Side-chain swaps in a minibinder for a fission yeast SET domain

The target was the SET domain of SET domain and MYND-type zinc finger protein 6 from Schizosaccharomyces pombe.

Target sequence: PLIASVILPEFGKGTVATDNIPIGKIIIRKRVDILSLDSANLTRTCSTCTEEKVKTQRCAACKIIHYCSKGCQKADWPFHKLECKALQASKQNGILPSVCRLLIRLYLLWQKNPAIIEPMEGHQNEFQAVSSSWSDAELIASAASHYTQIYQAELFQKLFCRLAVNAMNLVTSSFDSLGMCLDTILCRLNHSCDPNCQIIFDGAIVQLVSKRDIKKDEQLFISYI

Starting binder: GYESPKAARAARLLQRFFNLAMDTGNEELKEVTKKSARALMEKYPGTAVYEFAEEVLEKLLAS

The two are predicted to dock like this:
């Protein structure tokens, strides 16, 4: 692999090149680990591949999440199953917001491998210090816990803090808001006002591309702004 | 013409992708940028954003 996660004296967690990387290199190309579409986009956008200009089929159980094909629906089921239960349980109160649905999906990722949250910053103490931010965290975590019937509110609060710090906007090809996503590799990248890398989305596929030559052991930076 | 803030932001992002694609010569990035140029032409017909996106697309197709 062209990159490695490290602990850096000035930056804490970060990502460095393991060899020289020429300008224009696609360093990473992968499907984001988890995503959730904004509620306004659910009926016209596939929740797996994010294709927009296709006929969609909705999940027969929850009747909320749409897919462009049975293949996409089957592929999403490992993450959607718990989400589907929660959406059915919450139906009388409206569609769970995208951040709550993404939190439920993050729970499943954590359940498979609890170590994934260790590289993610959560800033929970900072959230707790600002009452409006913590109130939002408690509300979303409580909804996720309640509607999934996984009564671990503190765990959902911990995971929510990771989402709030590390989730990225998912956009259409025309740069309109589409939803939210989280990727456990990309969340380790630190910010620079003069970054040497660029994140490019193509639907659910994310790419990390070098903007200039990067020397071995040099830290990789993106712009958060 | 007057452009919405949303359209202006989209044009700036397309410019960044175009510059990166041309600076790097990366064919996958050129394809992603062409996709975005086409999407902006479809969304913003009859605007300065359309004209800009059309120019970007023409240059990428010629590259």
């Amino acid at each position: 692999p062209l990159i490695a996660s490290v602990i850096l004296p000035e930056f804490g967690k970060g990502t460095v090149a393991t060899d020289n990387i020429p300008i224009g290199k696609i360093i990473i190309r992968k499907r984001v680990d988890i995503l959730s579409l904004d509620s306004a986009n659910l009926t016209r956008t596939c929740s797996t591949c994010t294709e927009e200009k296709v006929k969609t089929q909705r999940c027969a159980a929850c009747k909320i999440i749409h897919y462009c094909s049975k293949g996409c629906q089957k592929a999403d089921w490992p993450f959607h199953k718990l989400e589907c239960k929660a959406l059915q349980a919450s139906k009388q109160n409206g569609i769970l917001p995208s951040v709550c649905r993404l939190l439920i999906r993050l729970y499943l990722l954590w359940q498979k491998n609890p170590a994934i949250i260790e590289p993610m910053e959560g800033h929970q103490n900072e959230f707790q210090a600002v009452s409006s931010s913590w109130s939002d965290a408690e509300l979303i975590a409580s909804a996720a816990s309640h509607y999934t019937q996984i009564y671990q509110a503190e765990l959902f609060q911990k995971l929510f803090c990771r989402l709030a710090v590390n989730a990225m906007n998912l956009v259409t090809s025309s740069f309109d808001s589409l939803g939210m996503c989280l990727d456990t590799i990309l969340c380790r990248l630190n910010h620079s006002c003069d970054p040497n890398c660029q994140i490019i989305f193509d639907g659910a596929i994310v790419q990390l591309v070098s903007k200039r030559d990067i020397k071995k052991d040099e830290q990789l930076f993106i712009s958060y702004i | 013409g007057y452009e919405s803030p949303k359209a202006a932001r989209a044009a700036r992002l397309l410019q960044r992708f175009f510059n990166l694609a041309m600076d790097t010569g990366n064919e996958e990035l050129k394809e992603v940028t062409k996709k975005s140029a086409r999407a902006l032409m479809e969304k913003y017909p009859g605007t300065a954003v359309y004209e800009f996106a059309e120019e970007v697309l023409e240059k990428l197709l010629a590259s």

All structures and binding effects here were computed predictions, not experimental measurements.

The first design made the swap p.Ser36Asn in the binder's second helix, where serine hydrogen-bonded to the backbone of target Ser173 and rested against target Phe175. Predicted binding improved greatly over the start. Asparagine kept both contacts, while binder Leu20 gained target Val209 and binder Leu29 traded target Ile200 for Val209. The longer side chain may have seated the helices better, though the contacts did not fully explain the gain. This became the template, the best design so far and the base for further swaps.

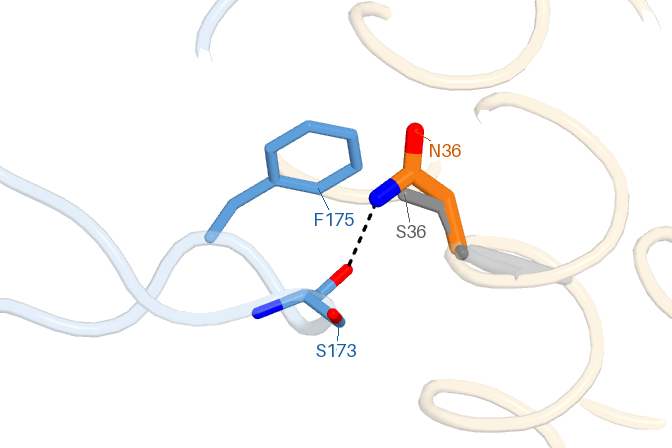
The p.Ser36Asn swap beside target Ser173 and Phe175, with the old side chain gray, the new one orange and target residues blue. Only one of the repeated predictions is pictured each time, with dashes for its possible hydrogen bonds; the discussion ignores those that don't recur across predictions.

Next came p.Leu13Arg + p.Val32Ile + p.Ala39Gly. On the target, the leucine had touched Phe175, the valine Asp202, and the alanine Ser173 and Ser174. The computed verdict was little change, and the template stayed. Arginine still lay against Phe175, isoleucine also reached target Ile200, and glycine only grazed the serines. Small gains and losses may have cancelled.

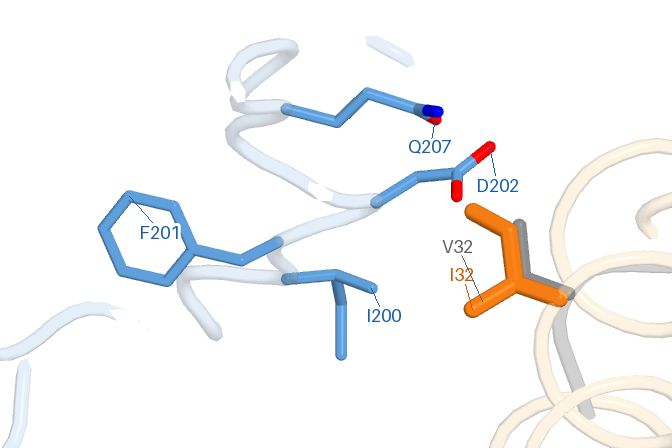
The p.Val32Ile swap with target Ile200, Phe201, Asp202 and Gln207.

In p.Leu20Tyr + p.Asn26Leu + p.Ala39Ile, the leucine had nestled against target Gln198, Val209 and Lys211, the loop asparagine had brushed target Gly24 and Ile26, and the alanine had met the two target serines. The model said these swaps greatly weakened the interface, and it found no reliable placement. Crowding at binder position 20 or 39 was a plausible cause.

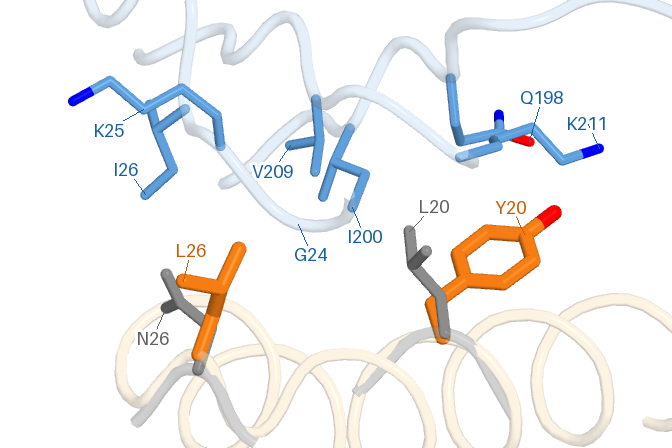
The p.Leu20Tyr + p.Asn26Leu swaps overlaid on the template's pose, near target Gly24, Ile26, Gln198, Val209 and Lys211.

The swap p.Asn26Val changed only that loop residue, which skimmed target Gly24 and Ile26. It made predicted binding no different to speak of, and was not kept. Valine settled against Gly24, but binder Glu28 lost its salt bridge to target Arg29, perhaps offsetting the closer fit.

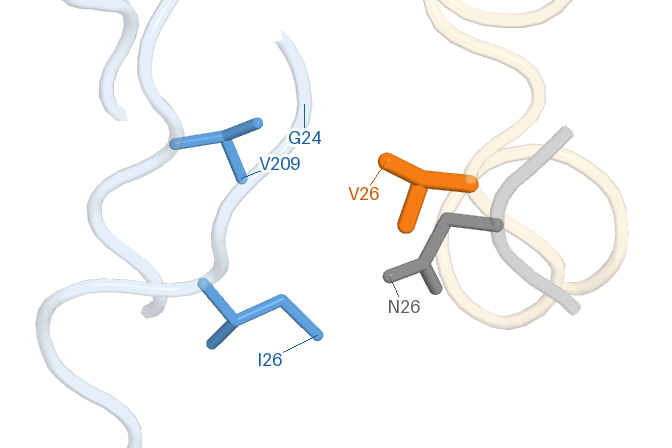
The p.Asn26Val swap with target Gly24, Ile26 and Val209.

The design p.Ala10Leu + p.Phe17Trp + p.Val32Arg replaced an alanine grazing target Ser174 and Phe175, a phenylalanine against target Phe175, Gln198 and Ile200, and the valine beside target Asp202. It left the modelled hold far looser than the template's, with no dependable pose. All three side chains grew and may have overfilled the interface, whatever attraction arginine offered Asp202.

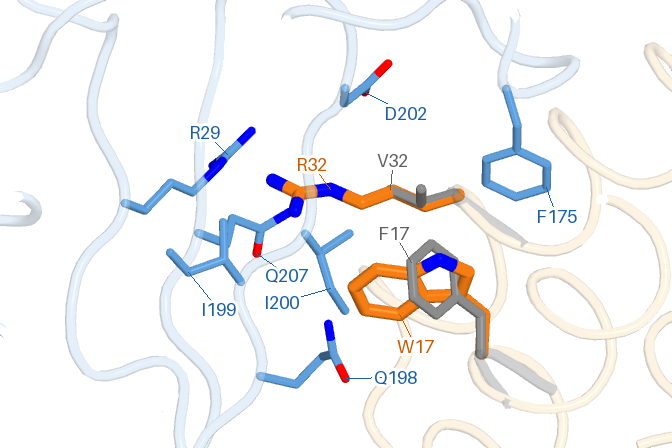
The p.Phe17Trp + p.Val32Arg swaps overlaid on the template's pose, near target Phe175, Gln198, Ile200 and Asp202.

With p.Leu20Met, the only change was to the first-helix leucine that met target Gln198, Val209 and Lys211. Predicted binding weakened sharply, and the binder's position became uncertain. Methionine is similarly greasy but unbranched and more flexible, which suggested that this spot depended on leucine's shape.

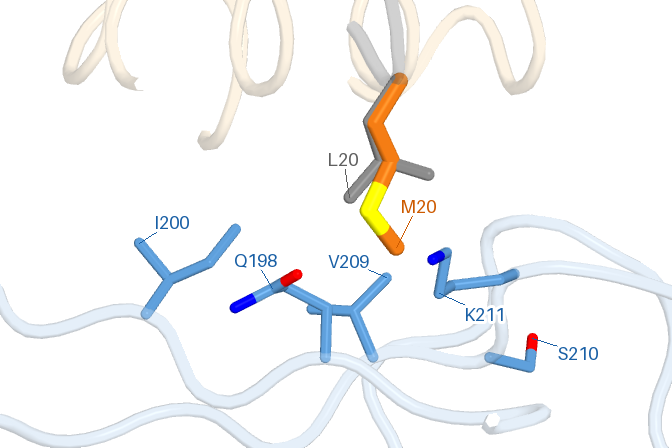
The p.Leu20Met swap overlaid on the template's pose, near target Gln198, Val209 and Lys211.

In p.Leu13Lys + p.Arg16His + p.Asn26Val, the leucine had leaned on target Phe175, the arginine had just reached target Gln198, and the asparagine had skimmed target Gly24 and Ile26. The prediction was a large loss, without a trustworthy complex. Valine had been tolerated alone, pointing toward the other swaps or their combination. Charge at binder position 13 seemed an incomplete explanation, since an earlier design had accommodated arginine there.

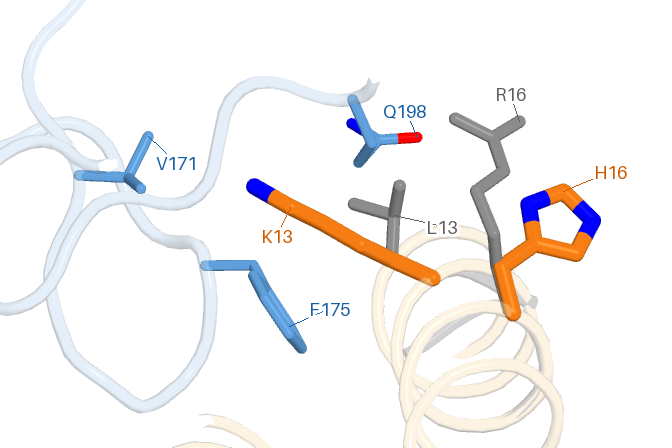
The p.Leu13Lys + p.Arg16His swaps overlaid on the template's pose, near target Val171, Phe175 and Gln198.

The design p.Arg16Glu + p.Met22Leu + p.Leu29Val changed the arginine near target Gln198, a methionine with no lasting target contact, and a leucine against target Val209. The model said the trio strengthened the interface, and it became the new template. Each replacement kept much the same role, while binder Val32 gained target Ile200 and binder Glu28 lost target Ile26. The smaller residue at position 29 may have let the second helix settle against the target's strands, but no swap was tested alone.

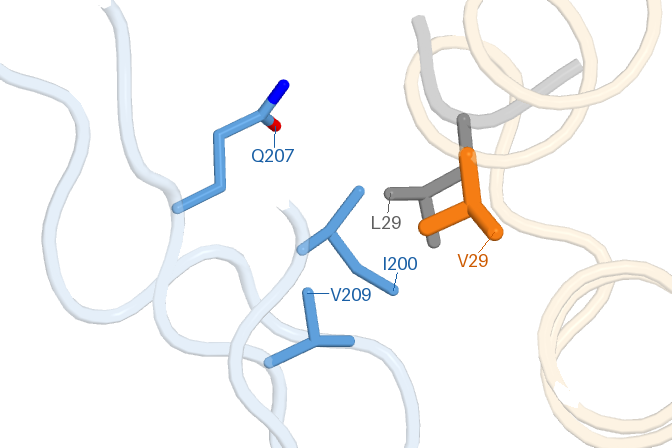
The p.Leu29Val swap with target Ile200, Gln207 and Val209.

Then came p.Leu14Ile + p.Glu16Asp + p.Asn36Leu. The leucine and glutamate had lightly touched target Phe175 and Gln198, respectively, while the asparagine had bonded to the backbone of target Ser173 and pressed on Phe175. The swaps made predicted binding much weaker, leaving no credible pose. Leucine's side chain cannot hydrogen-bond, and isoleucine is less comfortable in a helix than leucine, so either change could have contributed.

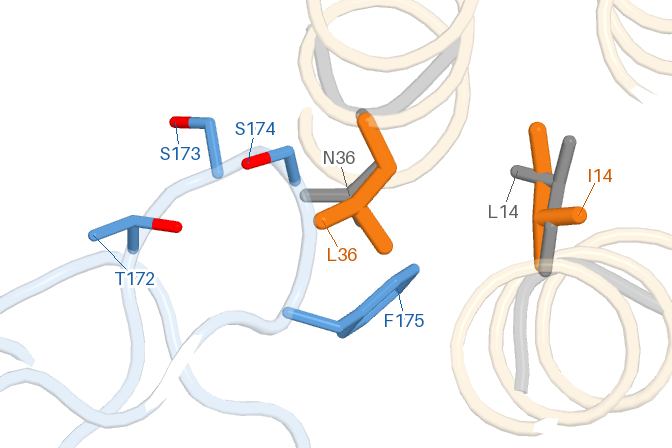
The p.Leu14Ile + p.Asn36Leu swaps overlaid on the template's pose, near target Ser173, Ser174 and Phe175.

The swap p.Glu54Lys reversed a charge in the third helix, at a residue without steady target contact. It left the computed hold about as it was, and the template stood. Lysine found no lasting partner either, probably explaining the indifference.

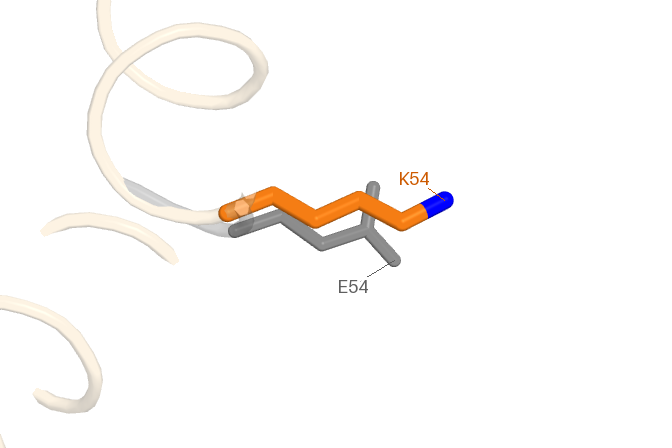
The p.Glu54Lys swap, with no target residue close enough to draw.

In p.Val29Lys, the outgoing valine had rested on target Val209. Predicted binding fell far below the template's, and no placement was convincing. A long, charged side chain was probably costly to bury against this hydrophobic patch, which had accepted both leucine and valine.

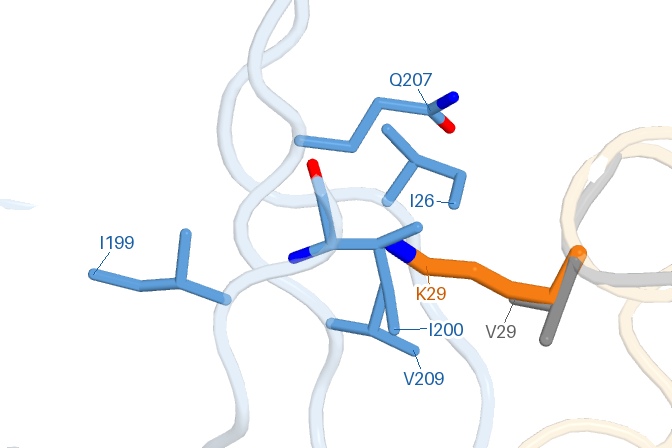
The p.Val29Lys swap overlaid on the template's pose, near target Ile26, Ile200 and Val209.

The design p.Phe17Gln + p.Asn36Gln + p.Ala39Gly replaced the ring against target Phe175 and Ile200, the asparagine bonded to target Ser173, and the alanine against target Ser173 and Ser174. The computed verdict was a loss. Binder Gln17 only brushed target Gln198 and Ile200, binder Gln36 touched Ser173 and Phe175 without the hydrogen bond, and glycine scarcely reached the serines. Losing the aromatic ring's packing was a likely cause, though it was not isolated.

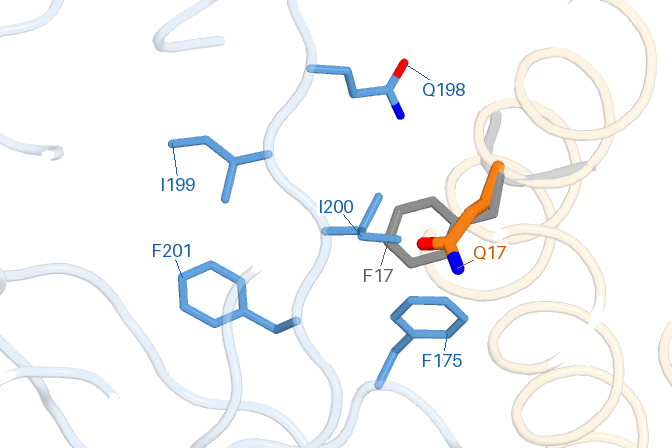
The p.Phe17Gln swap with target Phe175, Gln198 and Ile200.

The swap p.Glu16Arg restored the starting residue where glutamate grazed target Gln198. The model said the interface stayed about as strong, so the template kept glutamate. Arginine made only glancing contact with target Gln198 and Ile225. Charge here seemed unimportant, suggesting that the earlier trio's gain came from p.Met22Leu, p.Leu29Val or both.

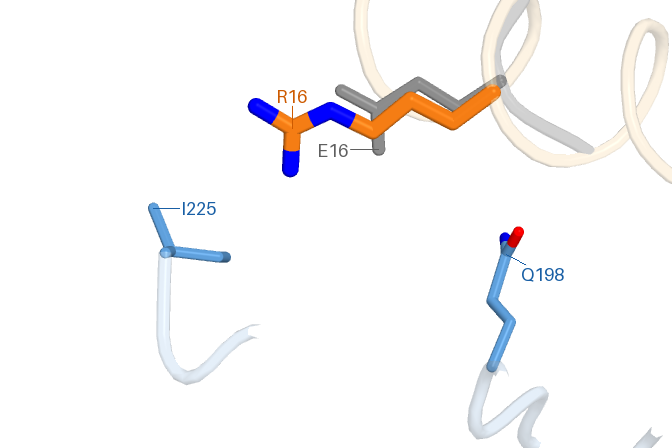
The p.Glu16Arg swap with target Gln198 and Ile225.

On its own, p.Asn36Gln lengthened the amide that bonded to target Ser173 and lay against target Phe175. It made no appreciable difference to predicted binding and was not adopted. Glutamine touched both residues without the hydrogen bond, so filling this space with a polar group may have mattered more than the bond itself. That also added to the suspicion on p.Phe17Gln in the earlier loss.

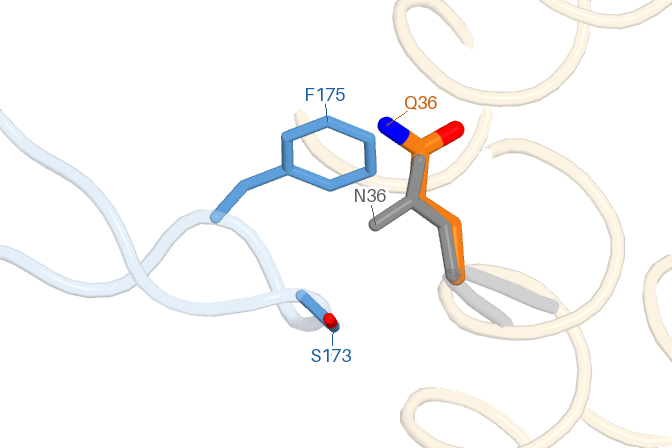
The p.Asn36Gln swap with target Ser173 and Phe175.

The swap p.Ala39Asn enlarged the residue tucked against target Ser173 and Ser174. It left the modelled hold looser than the template's. Asparagine kept those contacts and added a hydrogen bond to target Lys53, and binder Leu14 gained target Phe175, but binder Val32 lost target Ile200. The extra bulk may have nudged the second helix away from that strand.

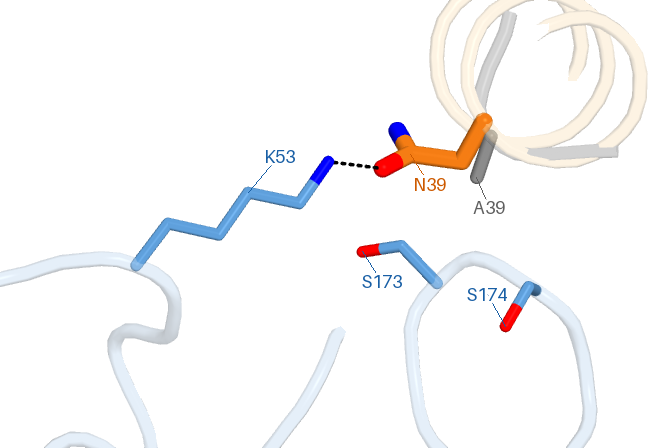
The p.Ala39Asn swap with target Lys53, Ser173 and Ser174.

The best design overall carried p.Arg16Glu + p.Met22Leu + p.Leu29Val + p.Ser36Asn. It ranked far above the start in predicted binding, with a confidently modelled interface.

Final binder: GYESPKAARAARLLQEFFNLALDTGNEEVKEVTKKNARALMEKYPGTAVYEFAEEVLEKLLAS

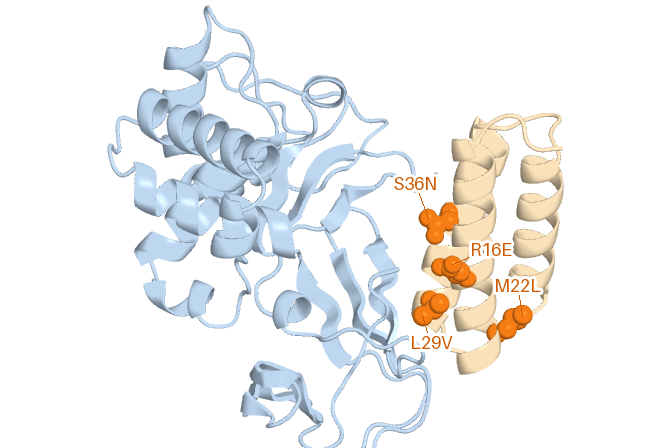
The final complex, with the target pale blue, the binder pale orange and side chains that differ from the start as orange spheres.

The predictions favored a closely fitted hydrophobic center: binder Leu13, Phe17 and Leu40 around target Phe175, binder Phe17 and Val32 on target Ile200, and binder Leu20 and Val29 on target Val209. Beside the target's Ser173 loop, they favored an amide at binder position 36, either asparagine or glutamine, and a small residue such as alanine at 39. Around the rim, binder Asn26 bonded to the backbone of target Gly24, and binder Glu28, Lys35, Glu42 and Lys43 formed salt bridges with target Arg29, Asp202, Lys53 and Asp176, respectively, although those charged residues were never swapped. Binder positions 16 and 54 accepted either charge.

The clearest things to avoid in the binder, by these predictions, were methionine at 20, lysine at 29 and asparagine at 39. Replacing Phe17 or putting leucine at 36 also looked risky, though that evidence came only from combined swaps.